Tuning a nanobody against a YchJ-like protein

The target is a bacterial YchJ-like middle NTF2-like domain-containing protein. The binding site spans helices, strands and loops, and mixes aromatic side chains with charged ones.

Target sequence: MSQCPCGSGKALDACCGPVLSGEVSAPTAEVLMRSRYCAFVTGAVDFLTESLHPAHRHDHDAAATRRWAEQSDWMGLEIVSIEAGGEGDEEGKVEFIATFKEKGMVRRHHEMSSFKKDQGRWYFVDGKMVLPETQVHEGPKVGRNDPCPCGSGKKFKKCCGR

Starting nanobody: QVQLAETGGGLVQPGGARTLSCAASESIFIDGYMGWYRQAPGKPRELVAEISPDGEINYGDSLKGRFTISRDNAANTVNLQMNNLAPEDTALYYCNAELFKAFTLSEYWGQGTQVTVSS

Folding the sequences together gives this model.
Amino acid sequence: MSQCPCGSGKALDACCGPVLSGEVSAPTAEVLMRSRYCAFVTGAVDFLTESLHPAHRHDHDAAATRRWAEQSDWMGLEIVSIEAGGEGDEEGKVEFIATFKEKGMVRRHHEMSSFKKDQGRWYFVDGKMVLPETQVHEGPKVGRNDPCPCGSGKKFKKCCGR
Amino acid sequence: QVQLAETGGGLVQPGGARTLSCAASESIFIDGYMGWYRQAPGKPRELVAEISPDGEINYGDSLKGRFTISRDNAANTVNLQMNNLAPEDTALYYCNAELFKAFTLSEYWGQGTQVTVSS
């Protein structure tokens, strides 16, 4: 693959490849998130296990993960927001949308993922689905031209922001 | 530990109806892609219906219209309403949940509940 599947616009060997191979550690939570997506898309399931924090591995099913990766047509990754997770941080959150086709349907998986640095390395810890009704009514953080959080696929101004 | 529990199976006459229920732990239910599969003897397991955490539904081929999947968020259950049952619907029906978190899957299956449609 000439370009990195994570959508950075860089070649794989200049983006997620060195992280996947273990040549370098991910310097930020975002880079780890992008690398985990690439691992899934390319079938590098061992990386997904190894970058999951050891305290949170108890329900991981590597065989099921590999099966799902092989049976899904992954169409893209969008990073929606980032909360901390920089090189100097110890914790971070990355909100993303992954689009894939499975079982005859195109699906948009919208998740807020949490990351922790432990002994100098970033790990994925846990994630929560971002549902349309999880937006608290304390004010919109969604611009008028942003995708509507209700999941319609329309811009906010043409859906819930009318 | 039992994380998915099916109920509602049993014997039914042709043309009858039956509702299957799957109780899930809250952590599985809230974030899980929940579904029903079935397996008749000697046949592969097949998708009956699936419902995403945000309520999007996918039905297996030719089952839409007779079978309806729904979520009961107050009870943490996923229900399968089956109408106009025929002998070919006889199978072991399984509840399934898939937690997909940052590209890692956790998969859960119930033990299954038998639905038998008398010929």

Structures and binding effects alike come from computer models of each complex, not from measurements. Residues are numbered sequentially along each chain, without an antibody scheme. Every swap is in the nanobody, and each mutant is compared with the parent sequence, meaning the best design so far.

1. Q: Y33 in CDR1 hydrogen-bonds to target H109. What does Y33H do? A: It is expected to reduce affinity greatly. Histidine rests against target M129 but loses the bond, perhaps because it lacks tyrosine's reach.

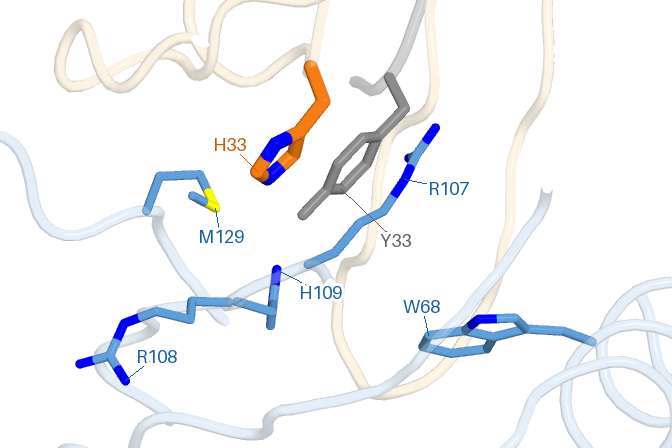
Y33H near target H109 and M129, with the old side chain gray, the new one orange and target residues blue. Dashes in these pictures mark polar contacts in a single prediction; the text goes by what most predictions agree on, which may be fewer bonds.

2. Q: What if Y33S puts a smaller hydroxyl side chain opposite target H109? A: Reduced affinity is expected, so tyrosine stays. Serine makes no lasting contact, and nanobody contacts with target K103 and M105 are lost, while the salt bridge to target R107 passes from nanobody E50 to E56. A hydroxyl alone seems insufficient.

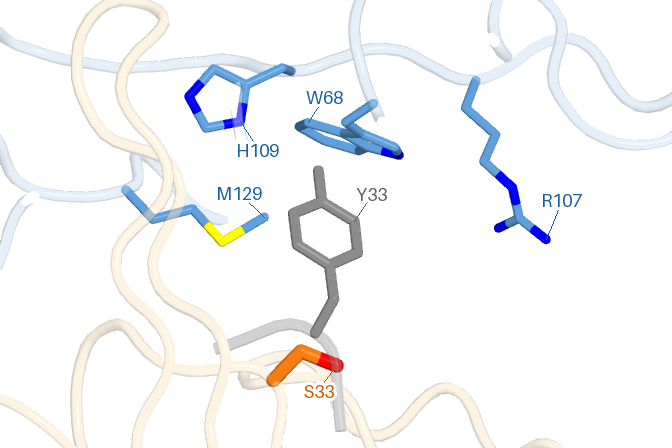
Y33S beside target R107, H109 and M129.

3. Q: E50 in CDR2 forms salt bridges with target K103 and R107. A102 in CDR3 touches target F124 and bonds through its backbone to target R36 and E111. How does E50Q+A102W fare? A: The pair is expected to reduce affinity sharply, and no reliable binding geometry emerges. Lost charge or added bulk could be responsible.

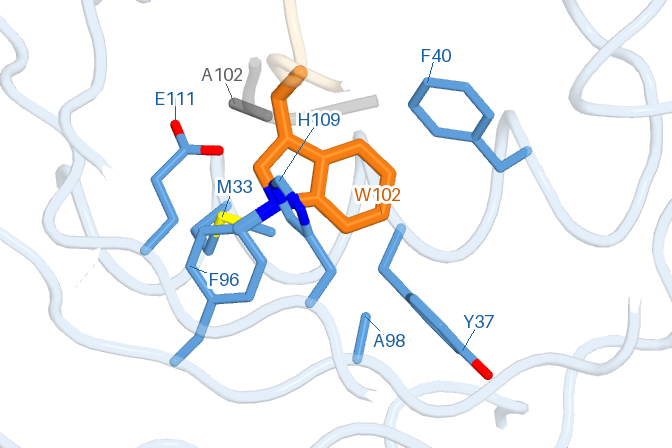
A102W among target M33, Y37, F40 and E111.

4. Q: L105 in CDR3 lies against target A64, T65 and W68, with backbone bonds to target D61 and T65. What follows from Y33Q+L105H, which also replaces the partner of target H109? A: A large drop in affinity is predicted, with the nanobody's placement uncertain. Histidine may suit the helix surface poorly, but losing Y33 was already costly alone.

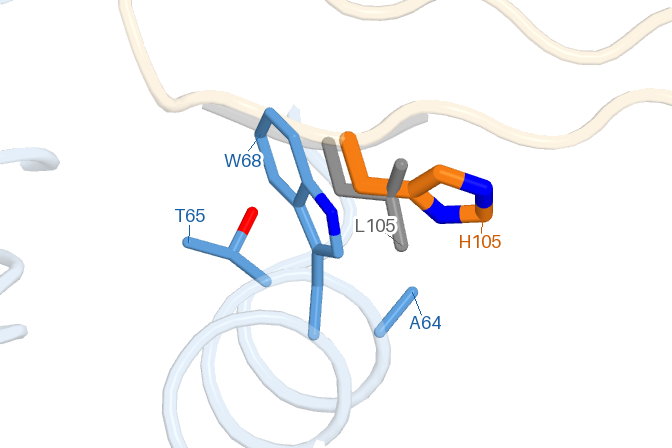
L105H next to target A64, T65 and W68.

5. Q: Y33N+A102P changes the residues touching target H109 and F124. What is the effect? A: Affinity is expected to fall steeply, and the complex cannot be modelled with confidence. Asparagine is shorter than tyrosine, and proline cannot donate a backbone hydrogen bond, so both may contribute.

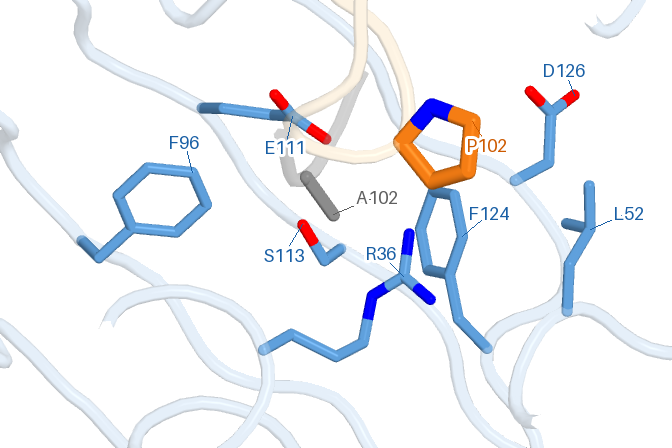
A102P laid onto the parent's pose, near target R36, E111 and F124.

6. Q: In CDR3, E98 has no stable target contact, while S106 touches target D59 and bonds to its backbone. What about E98F+S106R? A: Predicted affinity is about the same, and neither swap is kept. F98 meets target W68 and R107, and nanobody D54 meets target P132, but R106 only grazes target D59 and D61. Gains and losses may cancel.

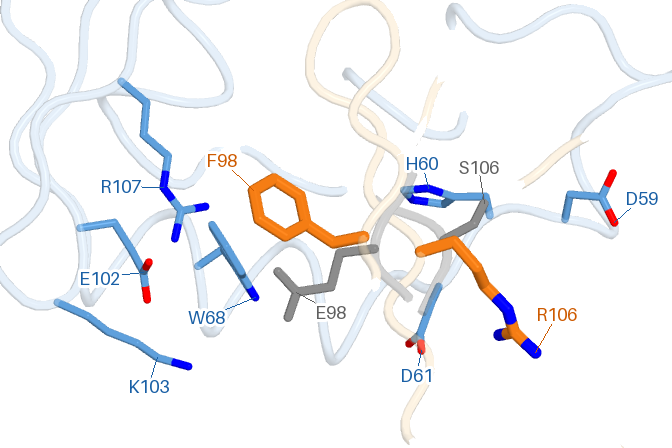
E98F+S106R with target D59, D61, W68 and R107.

7. Q: A102G removes the methyl group that touches target F124. Does it matter? A: Little change in affinity is expected, and alanine stays. Glycine preserves the backbone bonds to target R36 and E111, although several neighboring contacts disappear. Those bonds probably matter more than the methyl.

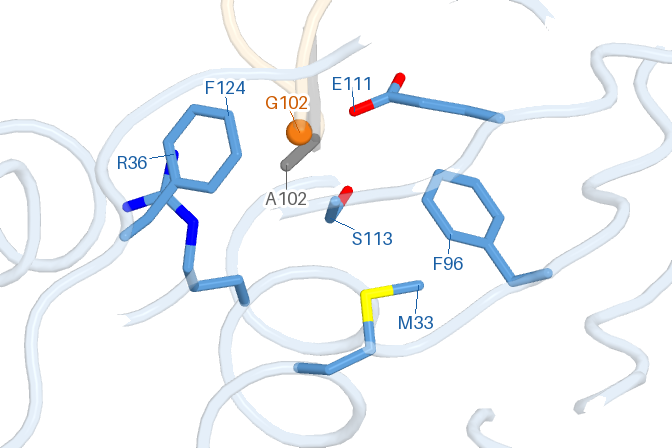
A102G beside target R36, E111 and F124.

8. Q: How does S106R behave alone, replacing the serine on target D59? A: It leaves predicted affinity essentially level and is not adopted. Arginine retains serine's contacts and adds a salt bridge to that aspartate. The cost of stripping water from both charges may offset the attraction.

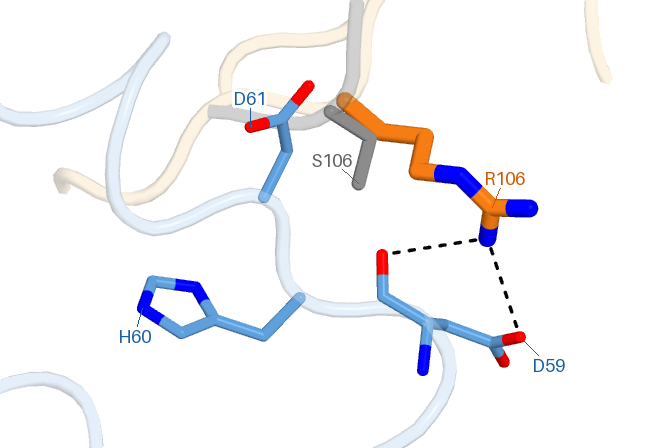
S106R alongside target D59, H60 and D61.

9. Q: D31 in CDR1 touches target M129 and bonds to its backbone, while nanobody A102 sits against target F124. What does D31W+A102R bring? A: It is expected to reduce affinity. W31 contacts target M129 and L131, and R102 forms salt bridges with target D59 and D126. However, the nanobody shifts and loses both hydrogen bonds to target H109, which may outweigh the additions.

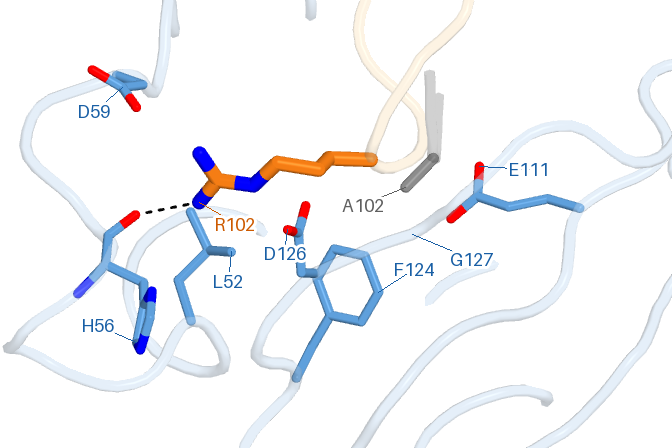
A102R near target D59, F124 and D126, with the old nanobody laid onto the new pose.

10. Q: D54 in CDR2 only brushes target L131 and P132. What happens with D54E+A102V, which also alters the alanine on target F124? A: Much weaker binding is predicted, without a trustworthy arrangement of the chains. Branched valine might disturb the backbone bonds at position 102, though neither swap is tested alone.

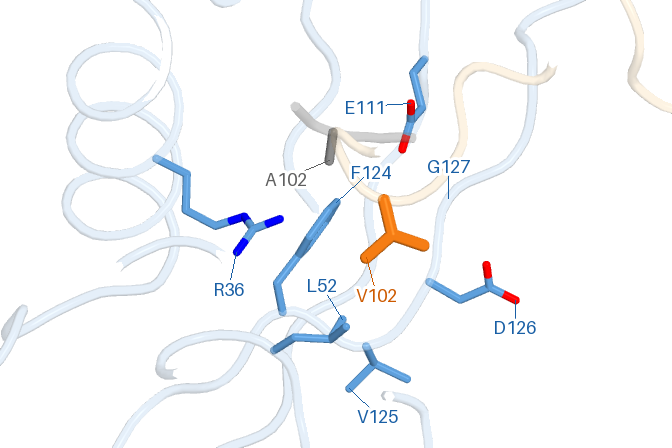
A102V among target R36, L52, E111 and F124.

11. Q: Nanobody F100 in CDR3 nestles against target F40, W68, W74 and H109, with a backbone bond to the last. How does F100R compare? A: It is expected to enhance affinity and enters the parent sequence. Arginine keeps the W68 contact and backbone bond while forming a salt bridge with target E102. That pairing plausibly outweighs the lost aromatic contacts and the nearby positive charge of target R107.

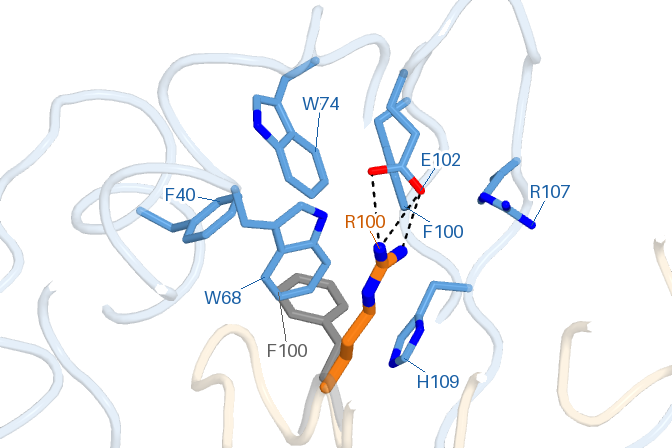
F100R with target F40, W68, E102, R107 and H109.

12. Q: K101 in CDR3 touches target F124, pairs with target D126 and bonds to the backbone of target G127. What comes of K101R? A: The swap is expected to reduce affinity, so lysine remains. Arginine makes the same contacts, which leaves the loss unexplained.

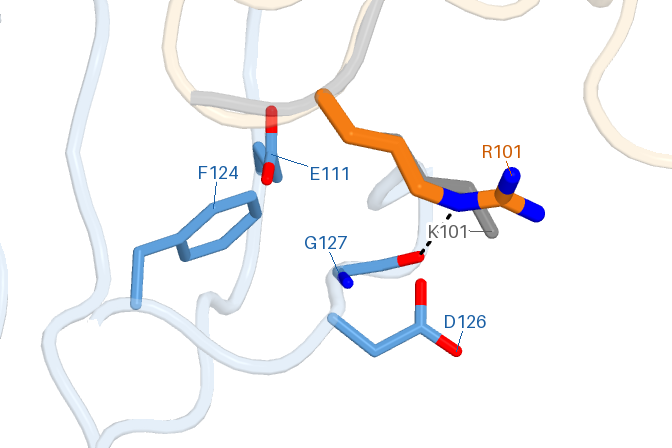
K101R near target F124, D126 and G127.

13. Q: I30 in CDR1 has no persistent target contact, and nanobody L105 lies on target A64, T65 and W68. Where does I30R+L105V lead? A: Enhanced affinity is expected, and both swaps carry forward. Valine keeps leucine's contacts, while R30 approaches the like-charged target K128. Nanobody F103 trades target R36 for W68, and nanobody Y33 loses its contacts with target H109 and M129. These mixed changes do not explain the gain or show which swap causes it.

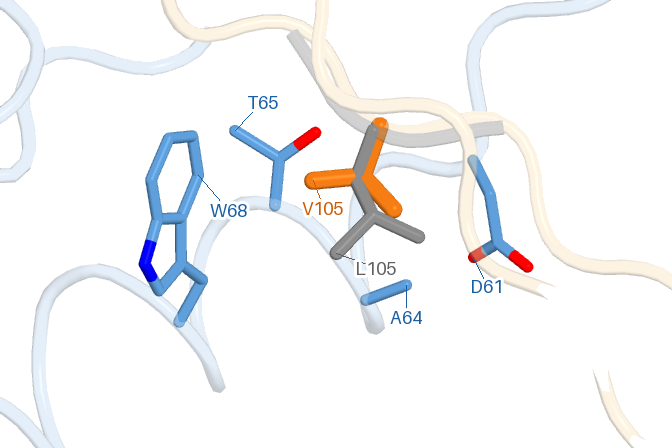
L105V against target D61, A64, T65 and W68.

14. Q: Nanobody D31 now simply touches target M129, and nanobody K101 still meets target F124, D126 and G127. What does D31Q+K101R do? A: Expected affinity hardly moves, so the parent sequence stands. Q31 touches target K128 and bonds to the M129 backbone, R101 keeps lysine's contacts, and nanobody R100 loses its bond to target H109. Glutamine may be offsetting a cost of arginine.

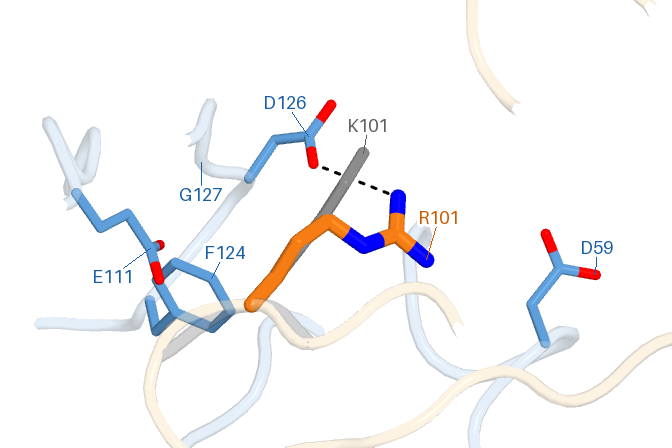
K101R with target D59, F124, D126 and G127.

15. Q: In CDR2, S52 has no consistent target contact and I57 only skims target M105. What results from S52T+I57T? A: Together they are expected to enhance affinity, and both are kept. T52 leans on target R107, T57 remains marginal, and nanobody Y33 regains target H109 and M129. The added methyl at position 52 may improve the fit, but the two effects are not separated.

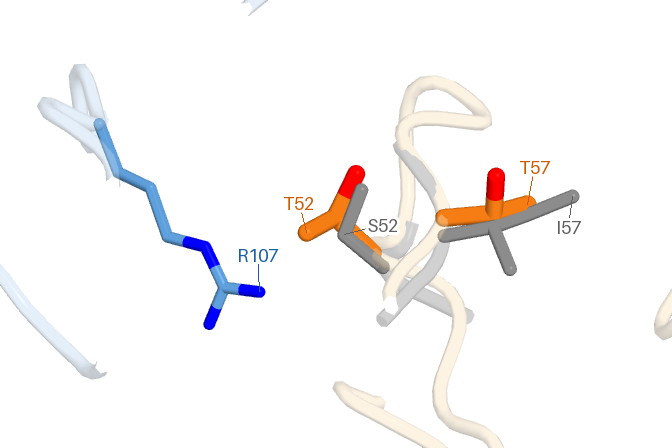
S52T+I57T with target R107.

The best design combines I30R+S52T+I57T+F100R+L105V. Its interface is modelled with confidence, and it is predicted to bind far better than the starting nanobody.

Final sequence: QVQLAETGGGLVQPGGARTLSCAASESIFRDGYMGWYRQAPGKPRELVAEITPDGETNYGDSLKGRFTISRDNAANTVNLQMNNLAPEDTALYYCNAELRKAFTVSEYWGQGTQVTVSS

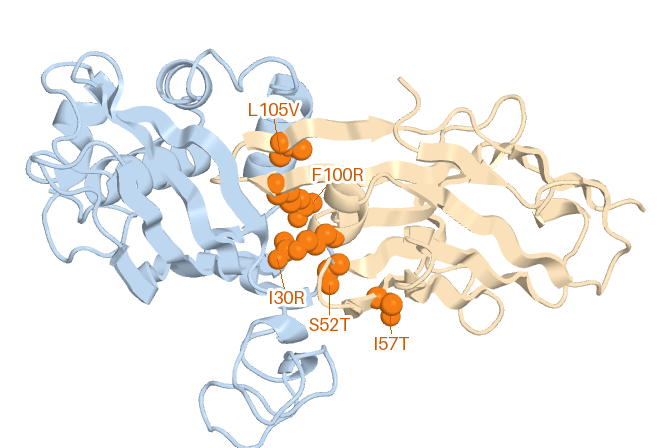
The final complex, with the target pale blue, the nanobody pale orange and side chains that differ from the start as orange spheres.

The predictions favor an interface carried by CDR3. At position 100 they prefer arginine, which both lies on target W68 and reaches target E102. They favor lysine at 101 facing target D126, a small residue at 102 with its backbone free to bond, and an aliphatic side chain at 105. Nanobody F103, never varied, occupies a hydrophobic pocket that includes target Y37, F40, W74 and F96.

Around that core, the favored design keeps Y33 against target H109 and M129, E50 paired with target K103 and R107, and T52 beside target R107. The models argue against shortening Y33, against K101R alone and, on evidence from paired swaps only, against enlarging A102. An extra salt bridge does not by itself ensure higher predicted affinity.